# Residue by residue: a nanobody against a putative Hpt protein

The target is a putative Hpt protein from Pseudomonadota, and the binder is a nanobody. Every structure and every binding outcome below is a computer prediction; none has been tested in the laboratory.

Target sequence: MSGDKIVVVIDRDLEDIVPGYIENRHKDIEALRKAVEEGDTETANVLGHRMKGSGAGYGFDEITEIGRHIETSAKSNDIDGVKKGVADLESYLQRVEVTYE

Starting nanobody, with residues counted straight along the chain rather than by an antibody numbering scheme: QVQLVESGGGLVQAGGSLRLSCAASERISSFAFMGWFRQAPGKEREFVAAISWTGGFTDYADSVKGRFTISRDNNKNTISLQMNSLKPEDTAVYYCAALEGYYNYRDPDDYDHWGQGTQVTVSS

Folding the sequences together gives this model.
């Protein structure tokens, strides 16, 4: 079922924000891939922390959980854990469909 | 280099009003959010208000809702904070801040650029 769409219902008050939020998470994927290649766990820690701290507030509980995983992996120097978190983020963003209420 | 300059602070009696302004050296549409934070003596810097680059989204700390209004003026390249019904508890240094990406606009640790601050003192 890895190709199935994930419908996320978000408060219409956030309609102006959510497209930019999602676009920025794609930029995070690029930055995290570079961090994995370079062994840069500090960048991974920062970006993981920021995703953890912001996801739920924009309606994306899954992004918070992925951010927590990336942050935890970065803090323990587990670059393979960071790499897995990046893959999960990319899969999630490809599957997510936002509707507003 | 981004520079943010606050103005409009001062001494005011409880119940009064003040309007803070923040001028930016770069277009404010370059930031996902701009916001106001404050720090009272002996306390940590806390969120006051934020506004999106479009102006279509605003949010406020519970302690200031209904009394403070954040706004933006793209022509002057400024944001403002209208503060009404001021209380002694509002006494603090107020900081303008800019957040380049879509992250936690309530968390001061996520912000990329800060002004030097302007003192607001509310006498009882």
């Amino acid at each position: 079922m890895s190709g199935d769409k994930i419908v996320v219902v978000i408060d219409r008050d956030l309609e102006d924000i959510v497209p930019g939020y999602i676009e920025n998470r794609h930029k995070d994927i690029e930055a995290l891939r570079k961090a994995v290649e370079e062994g840069d766990t500090e960048t991974a820690n920062v970006l993981g922390h920021r995703m953890k701290g912001s996801g739920a507030g924009y309606g994306f509980d899954e992004i918070t959980e992925i951010g927590r995983h990336i942050e935890t992996s970065a803090k323990s120097n587990d670059i393979d854990g960071v790499k897995k978190g990046v893959a999960d983020l990319e899969s999630y963003l490809q599957r997510v469909e936002v509707t507003y209420e | 280099q981004v520079q943010l300059v606050e103005s409009g602070g001062g001494l005011v009696q409880a119940g009064g009003s003040l309007r803070l302004s923040c001028a930016a050296s770069e277009r404010i549409s370059s930031f996902a959010f701009m916001g106001w934070f404050r720090q009272a003596p002996g306390k940590e810097r806390e969120f006051v208000a934020a506004i999106s680059w479009t102006g279509g989204f605003t949010d406020y700390a519970d302690s200031v809702k209904g009394r403070f209004t954040i706004s933006r003026d793209n022509n002057k390249n400024t944001i403002s904070l209208q503060m009404n019904s001021l209380k002694p508890e509002d006494t603090a240094v107020y900081y303008c801040a800019a957040l380049e990406g879509y992250y936690n606009y309530r968390d001061p640790d996520d912000y990329d650029h800060w002004g030097q601050g302007t003192q607001v003192t509310v006498s009882s």

## CDR3 against the target's helices

The first round makes one swap, Y102T, in the nanobody's third loop, CDR3. In the starting design, the ring of Y102 lies against the target's I17, G20, Y21 and N24, while the residue's backbone hydrogen-bonds to N24 and R25. Threonine is much smaller and has no ring.

The modelled interaction gets much weaker, so Y102 stays. T102 still rests against Y21 and now meets Y58, and its side chain hydrogen-bonds to N24. However, contact with I17 and G20 is gone, and only the backbone bond to R25 remains. Probably the small side chain cannot cover the surface that the tyrosine ring covered.

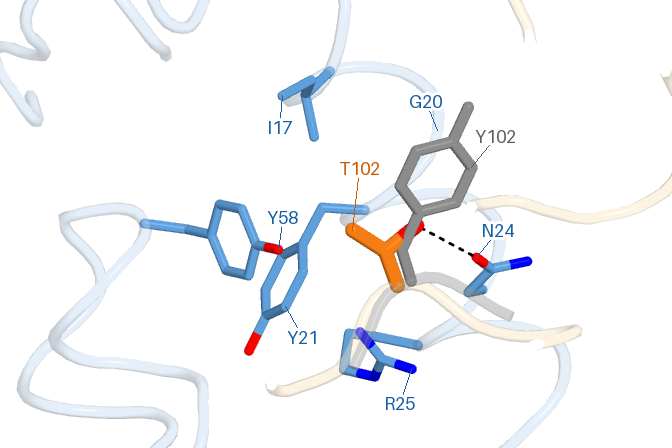
Close-up of Y102T, with the old side chain in gray, the new one in orange, and the target's I17, G20, Y21, N24, R25 and Y58 in blue. In every panel, a dashed line is a polar contact in that particular model; the text follows the consensus of the predictions, so the two can differ.

The next round swaps L99A, also in CDR3. L99 is a greasy residue that only grazes the target's R50, and alanine trims most of its side chain away.

This swap is predicted to be helpful, and L99A is carried forward. The contacts do not explain the gain: A99 has no lasting contact with the target, and the backbone hydrogen bond from the binder's D110 to R50 disappears as well. The most that can be inferred is that the leucine was contributing little where it sat.

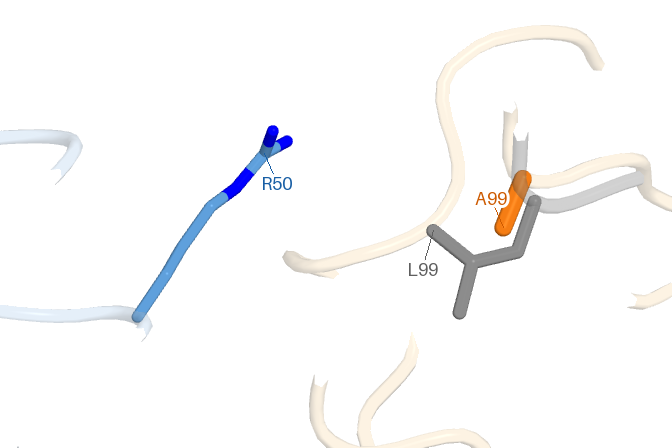
Close-up of L99A, with the target's R50 drawn.

## CDR2 beside D16

Attention moves to the second loop, CDR2, with two swaps made together: T54A and F57D. In the best design so far, T54 lightly touches the target's D16. F57 does more, resting its ring against L14 and I17. The pair of swaps removes a hydroxyl at one position and replaces a greasy ring with a negative charge at the other.

Predicted binding is greatly reduced, and neither swap is kept. The model does not settle on a reliable placement for this variant, so there are no new contacts to read. A charged aspartate is likely a poor partner for greasy L14 and I17, but the two swaps were not tried separately, so the loss cannot be divided between them.

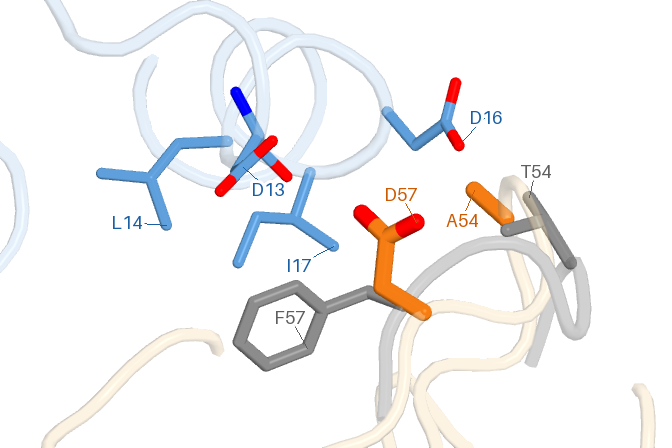
Close-up of F57D and T54A, with the variant laid onto the earlier design's pose and the target's D13, L14, D16 and I17 drawn.

The following round stays in CDR2 with G56P. G56 has no side chain and makes only slight contact with the target's D16. Proline adds a compact ring and also restricts how the loop's backbone can bend.

Predicted binding is improved, and G56P joins the best design so far. P56 now sits firmly against D16. The likely reason is simple: proline offers a surface to press against the target where glycine offers almost none.

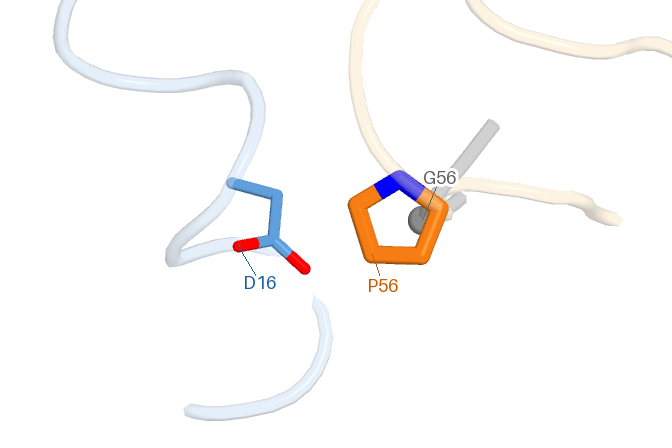
Close-up of G56P, with the target's D16 drawn.

## The CDR3 tyrosines and their neighbors

Next comes Y103T, right beside the tyrosine examined in the first round. Y103 is a busy residue. Its side chain hydrogen-bonds to the target's R25 and D28 and lies against R25 and R50, and its backbone hydrogen-bonds to Y58.

The swap is predicted to be strongly harmful, and Y103 stays. T103 keeps only the backbone bond to Y58. Two contacts elsewhere in the binder vanish too: the backbone hydrogen bond from D109 to R50, and the salt bridge from D110 to R50. Threonine does have a hydroxyl, but it is probably too short to do the work of the larger tyrosine.

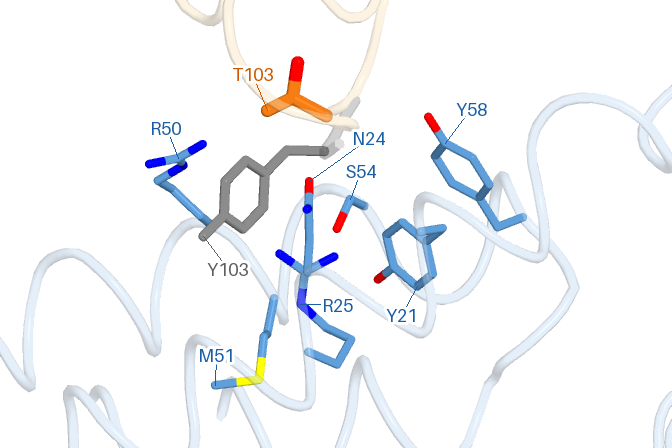
Close-up of Y103T, with the target's Y21, N24, R25, R50, M51, S54 and Y58 drawn.

A round of three swaps follows, all in CDR3: G101L, N104V and D110G. G101 only brushes the target's N24. The side chain of N104 hydrogen-bonds to the backbone of the target's G53 and rests against the target's S54. D110 lies against R50 and forms a salt bridge with it.

The modelled interaction gets weaker, and all three swaps are dropped. L101 does gain fuller contact with N24, and V104 still rests against S54. But the hydrogen bond to G53 is lost, and G110 has no lasting contact with the target. A plausible reading is that valine and glycine cannot replace the polar and charged groups they displace, although the round does not show which swap costs most.

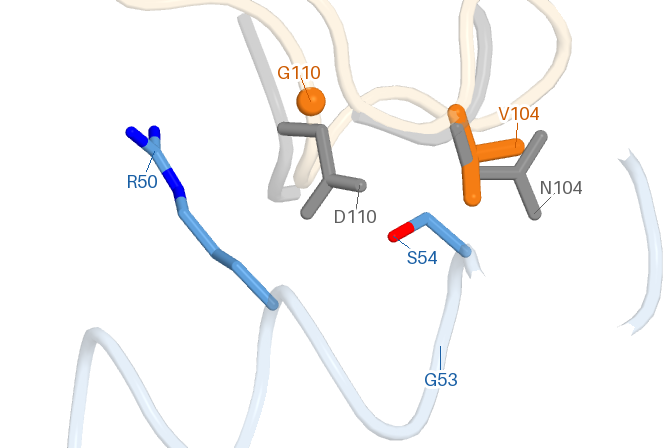
Close-up of N104V and D110G, with the target's R50, G53 and S54 drawn.

Three swaps are again made together in the next round: Y102R, Y103R and Y111L. The first two replace the neighboring tyrosines, whose contacts run from I17 and G20 through N24 and R25 to D28, R50 and Y58. The third replaces Y111, which makes only glancing contact with R50.

Predicted binding is reduced by a large margin, and the best design so far is unchanged. The variant has no trustworthy modelled position, so its contacts cannot be described. Adding two positive charges close to the target's own R25 and R50 probably creates repulsion, on top of the loss of both rings. The part played by Y111L remains unknown.

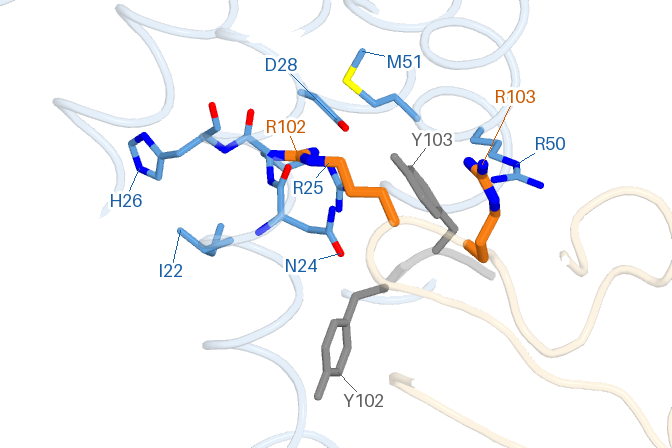
Close-up of Y102R and Y103R, with the variant laid onto the earlier design's pose and the target's I22, N24, R25, H26, D28, R50 and M51 drawn.

The single swap Y102L then asks a narrower question of position 102. Leucine is greasy and fairly large, but it is not aromatic. The tyrosine it replaces touches I17, G20, Y21 and N24 and makes backbone hydrogen bonds to N24 and R25.

This swap, too, is predicted to be very harmful, and Y102 is retained. L102 keeps both backbone bonds and still rests against I17 and Y21, but it loses its contact with G20 and the side-chain packing against N24. Greasiness alone therefore seems insufficient here, and the broad aromatic ring is the likelier requirement. That reading also fits the result with threonine.

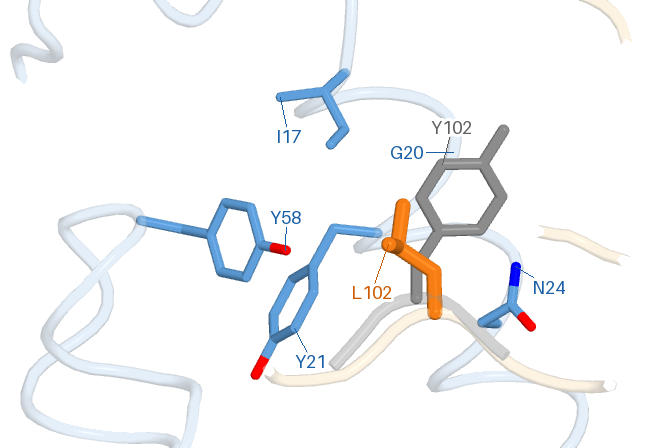
Close-up of Y102L, with the target's I17, G20, Y21, N24 and Y58 drawn.

## CDR2 and CDR3 side by side

The next round spans both loops with T54S, E100A and Y105W. Neither T54 nor E100 has a lasting contact with the target at this stage. Y105 lightly touches I17 and Y58. The swaps shorten one small polar residue, remove a negative charge, and enlarge an aromatic side chain.

The modelled interaction gets stronger, and all three swaps are carried forward. W105 now lies fully against I17 and Y58, A100 just reaches N24, and S54 still touches nothing steadily. Elsewhere, the backbone of F57 gains a hydrogen bond to D16. Tryptophan's larger aromatic surface is a reasonable explanation for the new contact at position 105, but the three swaps arrived together and the improvement belongs to the set.

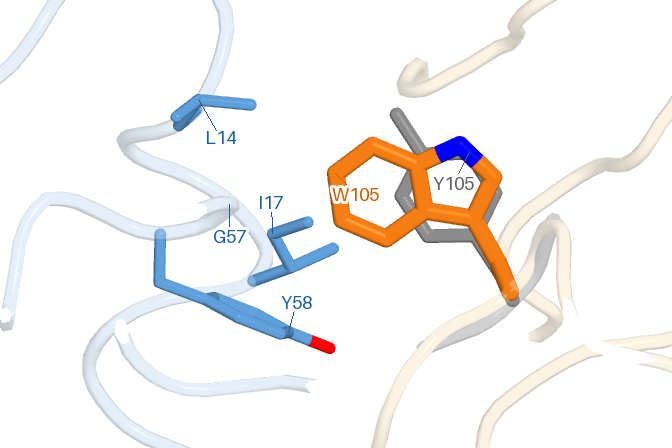
Close-up of Y105W, with the target's L14, I17, G57 and Y58 drawn.

Another mixed round makes the swaps G55M, Y103H and D109N. G55 barely meets D16. Y103 has the hydrogen bonds and packing already described, and the backbone of D109 hydrogen-bonds to R50.

Predicted binding is reduced, and none of the three is kept. M55 gains fuller contact with D16, yet F57 loses its backbone bond to that same residue. H103 still lies against R50 and keeps its backbone bond to Y58, but the bonds to R25 and D28 are gone. N109 has no lasting contact at all. Histidine is aromatic but smaller than tyrosine, which may be why it replaces only part of Y103's role; the other two swaps may also contribute.

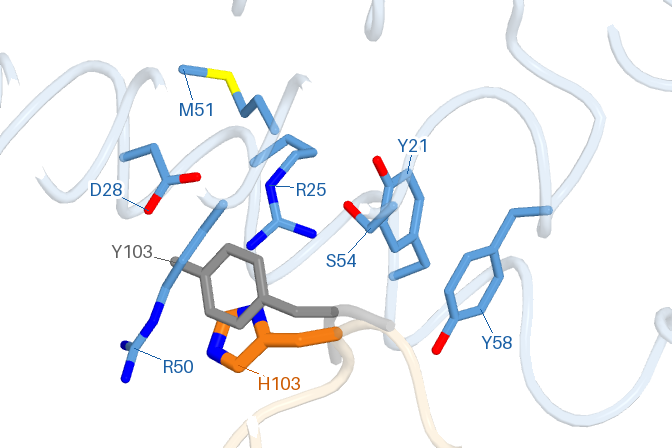
Close-up of Y103H, with the target's Y21, R25, D28, R50, M51, S54 and Y58 drawn.

Position 105 is now tested alone, with W105P. The tryptophan lies against I17 and Y58. Proline is smaller, rigid and not aromatic.

The swap is predicted to be harmful, so W105 stays. P105 makes only slight contact with Y58 and none with I17. The loss of a large aromatic surface probably accounts for this, and here no other swap clouds the comparison.

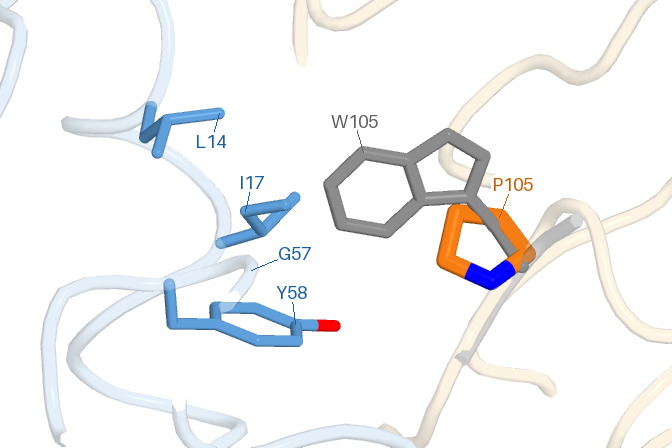
Close-up of W105P, with the target's L14, I17, G57 and Y58 drawn.

The following round returns to three CDR3 positions at once: Y103I, N104P and D109L. In the best design so far, the side chain of Y103 bonds to R25 and D28, the side chain of N104 bonds to the backbone of G53, and the backbone of D109 bonds to R50.

The modelled interaction gets far weaker, and the swaps are discarded. Again the prediction gives no dependable position for the variant, so the fate of each contact is unclear. Isoleucine and proline have no polar side-chain group, so they cannot replace the side-chain hydrogen bonds of Y103 and N104. That is a likely cause, though not one the round isolates.

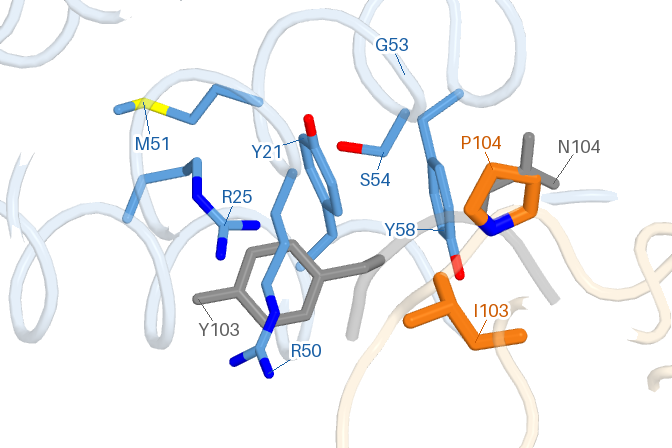
Close-up of Y103I and N104P, with the target's Y21, R25, R50, M51, G53, S54 and Y58 drawn.

Next, S52T in CDR2 is paired with D109I in CDR3. S52 hydrogen-bonds to the target's D16, and D109 uses its backbone to bond to R50. Threonine keeps serine's hydroxyl and adds a little bulk, while isoleucine replaces an acid with a greasy side chain.

Predicted binding is reduced, and both original residues remain. T52 no longer bonds to D16 and only skims I17. I109 lightly touches H49 and R50 without the backbone bond. A greasy residue is probably less suited than an acid to the neighborhood of positively charged R50, but the cost of each swap cannot be separated.

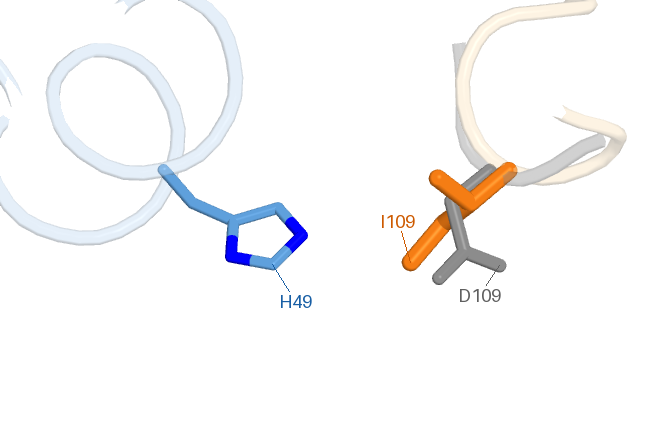
Close-up of D109I, with the target's H49 drawn.

## From N24 across to R50

A single swap, A100L, now revisits position 100. The alanine there has only a faint contact with N24, and leucine is larger and greasier.

Predicted binding is essentially unchanged, and the best design so far keeps A100. L100 has no lasting contact with the target. The position probably lies too far from the surface for its side chain to matter much.

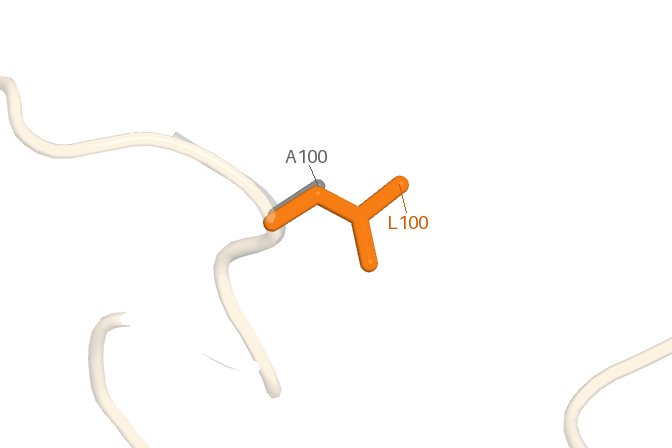
Close-up of A100L, where no target residue is close enough to be drawn.

The next pair is P56G and N104D. The first undoes the earlier proline swap, removing a residue that sits against D16. The second replaces N104, whose side chain bonds to the backbone of G53 and rests against the target's S54, with a negatively charged residue of similar size.

The modelled interaction gets weaker, and both swaps are rejected. G56 makes only slight contact with D16, and D104 merely grazes G53 and S54 without the hydrogen bond. The binder's own S54 gains a hydrogen bond to D16, but this does not rescue the design. Losing proline's surface probably hurts, consistent with the earlier gain from G56P, though N104D may share the blame.

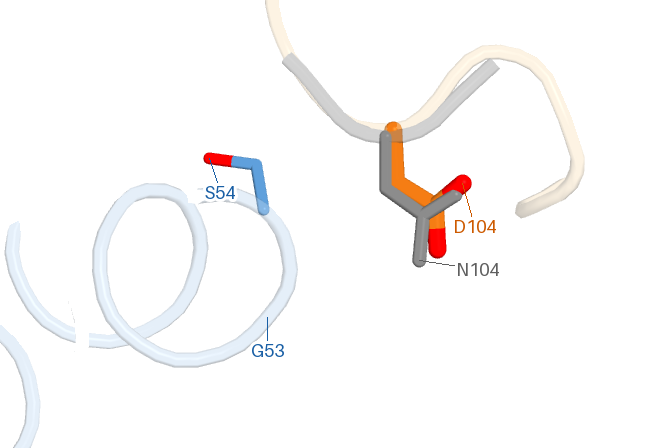
Close-up of N104D, with the target's G53 and S54 drawn.

Three aromatic residues change together in the following round: F57Y, Y102N and Y103L. F57 lies against L14 and I17 and has its backbone bond to D16. Y102 and Y103 keep the broad sets of contacts seen before.

Together the swaps are predicted to be severely harmful, and none is carried forward. No reliable arrangement emerges for the variant's side chains. Removing both CDR3 tyrosine rings is the likely problem, in keeping with the single swaps at those positions. Whether F57Y would be tolerated alone is not known.

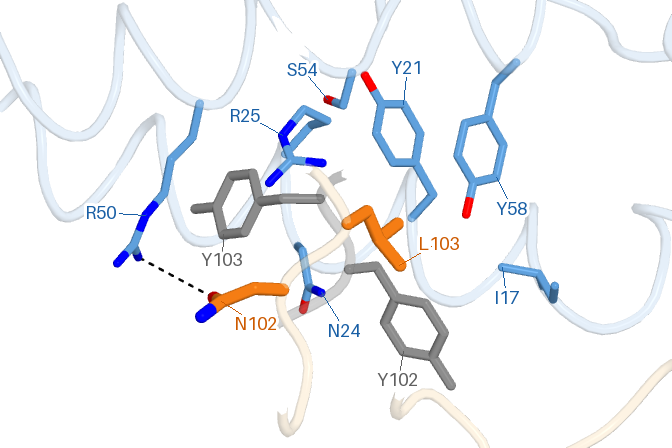
Close-up of Y103L and Y102N, with the target's I17, Y21, N24, R25, R50, S54 and Y58 drawn.

A gentler change comes next: D110E. D110 forms a salt bridge with R50, and glutamate carries the same negative charge on a slightly longer side chain.

The swap is predicted to be harmless, with no real gain, so D110 stays. E110 keeps the salt bridge and also lies against R50. The preserved charge probably explains why so little changes.

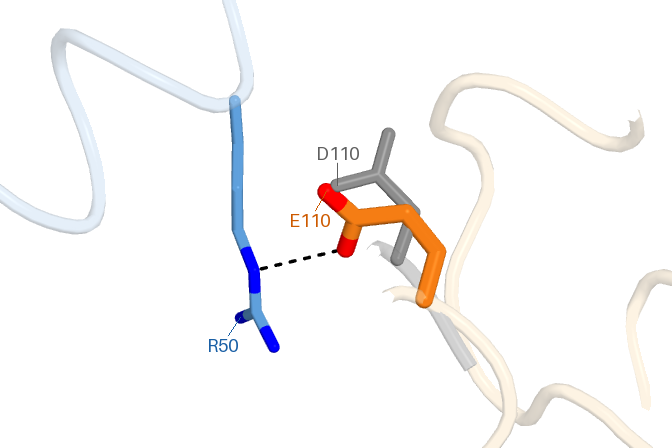
Close-up of D110E, with the target's R50 drawn.

The next round joins W53G in CDR2 with G101P in CDR3. W53 has no lasting contact with the target, and G101 only brushes N24. One swap removes a large aromatic side chain; the other puts a rigid residue in place of the most flexible one.

Predicted binding is improved, and both swaps are carried forward. Yet the listed contacts hardly move: G53 in the binder touches nothing steadily, and P101 still only brushes N24. They do not explain the gain. Proline may help by limiting the loop's flexibility, but that is a guess, and the two swaps were never separated.

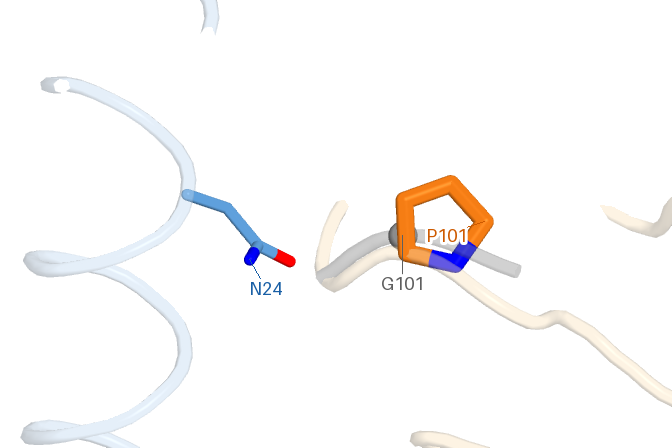
Close-up of G101P, with the target's N24 drawn.

## The assembled interface

That last design is the best of the run, and its predicted binding is far stronger than that of the start. It carries L99A, G56P, T54S, E100A, Y105W, W53G and G101P.

Best design: QVQLVESGGGLVQAGGSLRLSCAASERISSFAFMGWFRQAPGKEREFVAAISGSGPFTDYADSVKGRFTISRDNNKNTISLQMNSLKPEDTAVYYCAAAAPYYNWRDPDDYDHWGQGTQVTVSS

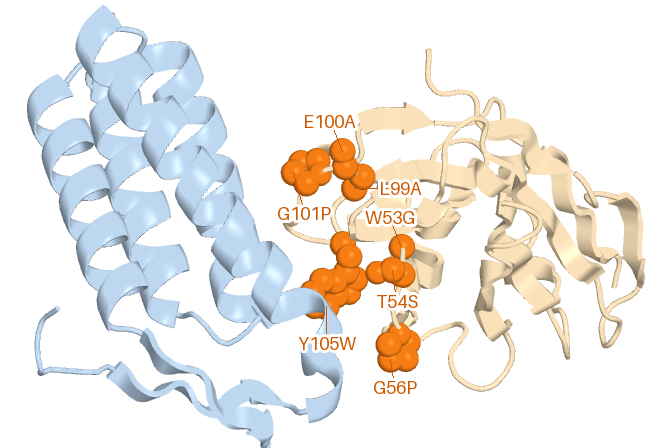
The whole final complex, with the target in pale blue, the binder in pale orange, and the side chains that differ from the start shown as orange spheres.

## What this target wants from a binder

The predictions favor an aromatic core in CDR3. Y102 should stay a tyrosine: threonine and leucine each fail badly on their own, and arginine and asparagine appear only in failing combinations. Y103 looks just as demanding, because it combines a ring with hydrogen bonds to R25 and D28. Threonine alone is very harmful there, and no mixture containing histidine, arginine, isoleucine or leucine does well. At position 105, a large aromatic residue suits I17 and Y58. Tryptophan clearly beats proline, although its advantage over tyrosine was seen only alongside other swaps.

Around these rings, polar and charged groups matter. A negative charge at position 110 suits R50, and aspartate and glutamate serve about equally well. Keeping N104, D109 and S52 is the cautious choice, since every replacement tried at these positions came in a losing combination, but none was tested alone.

In CDR2, proline at position 56 is favored for its contact with D16. F57 is best left as phenylalanine beside L14 and I17, with the caveat that its swaps were never isolated. Positions with little contact are more forgiving: alanine at 99 helps, and position 100 accepts either alanine or leucine.

What to avoid follows from the same pattern: small or non-aromatic residues in place of the CDR3 tyrosines, probably extra positive charge near R25 and R50, and probably negative charge against the greasy patch at L14 and I17.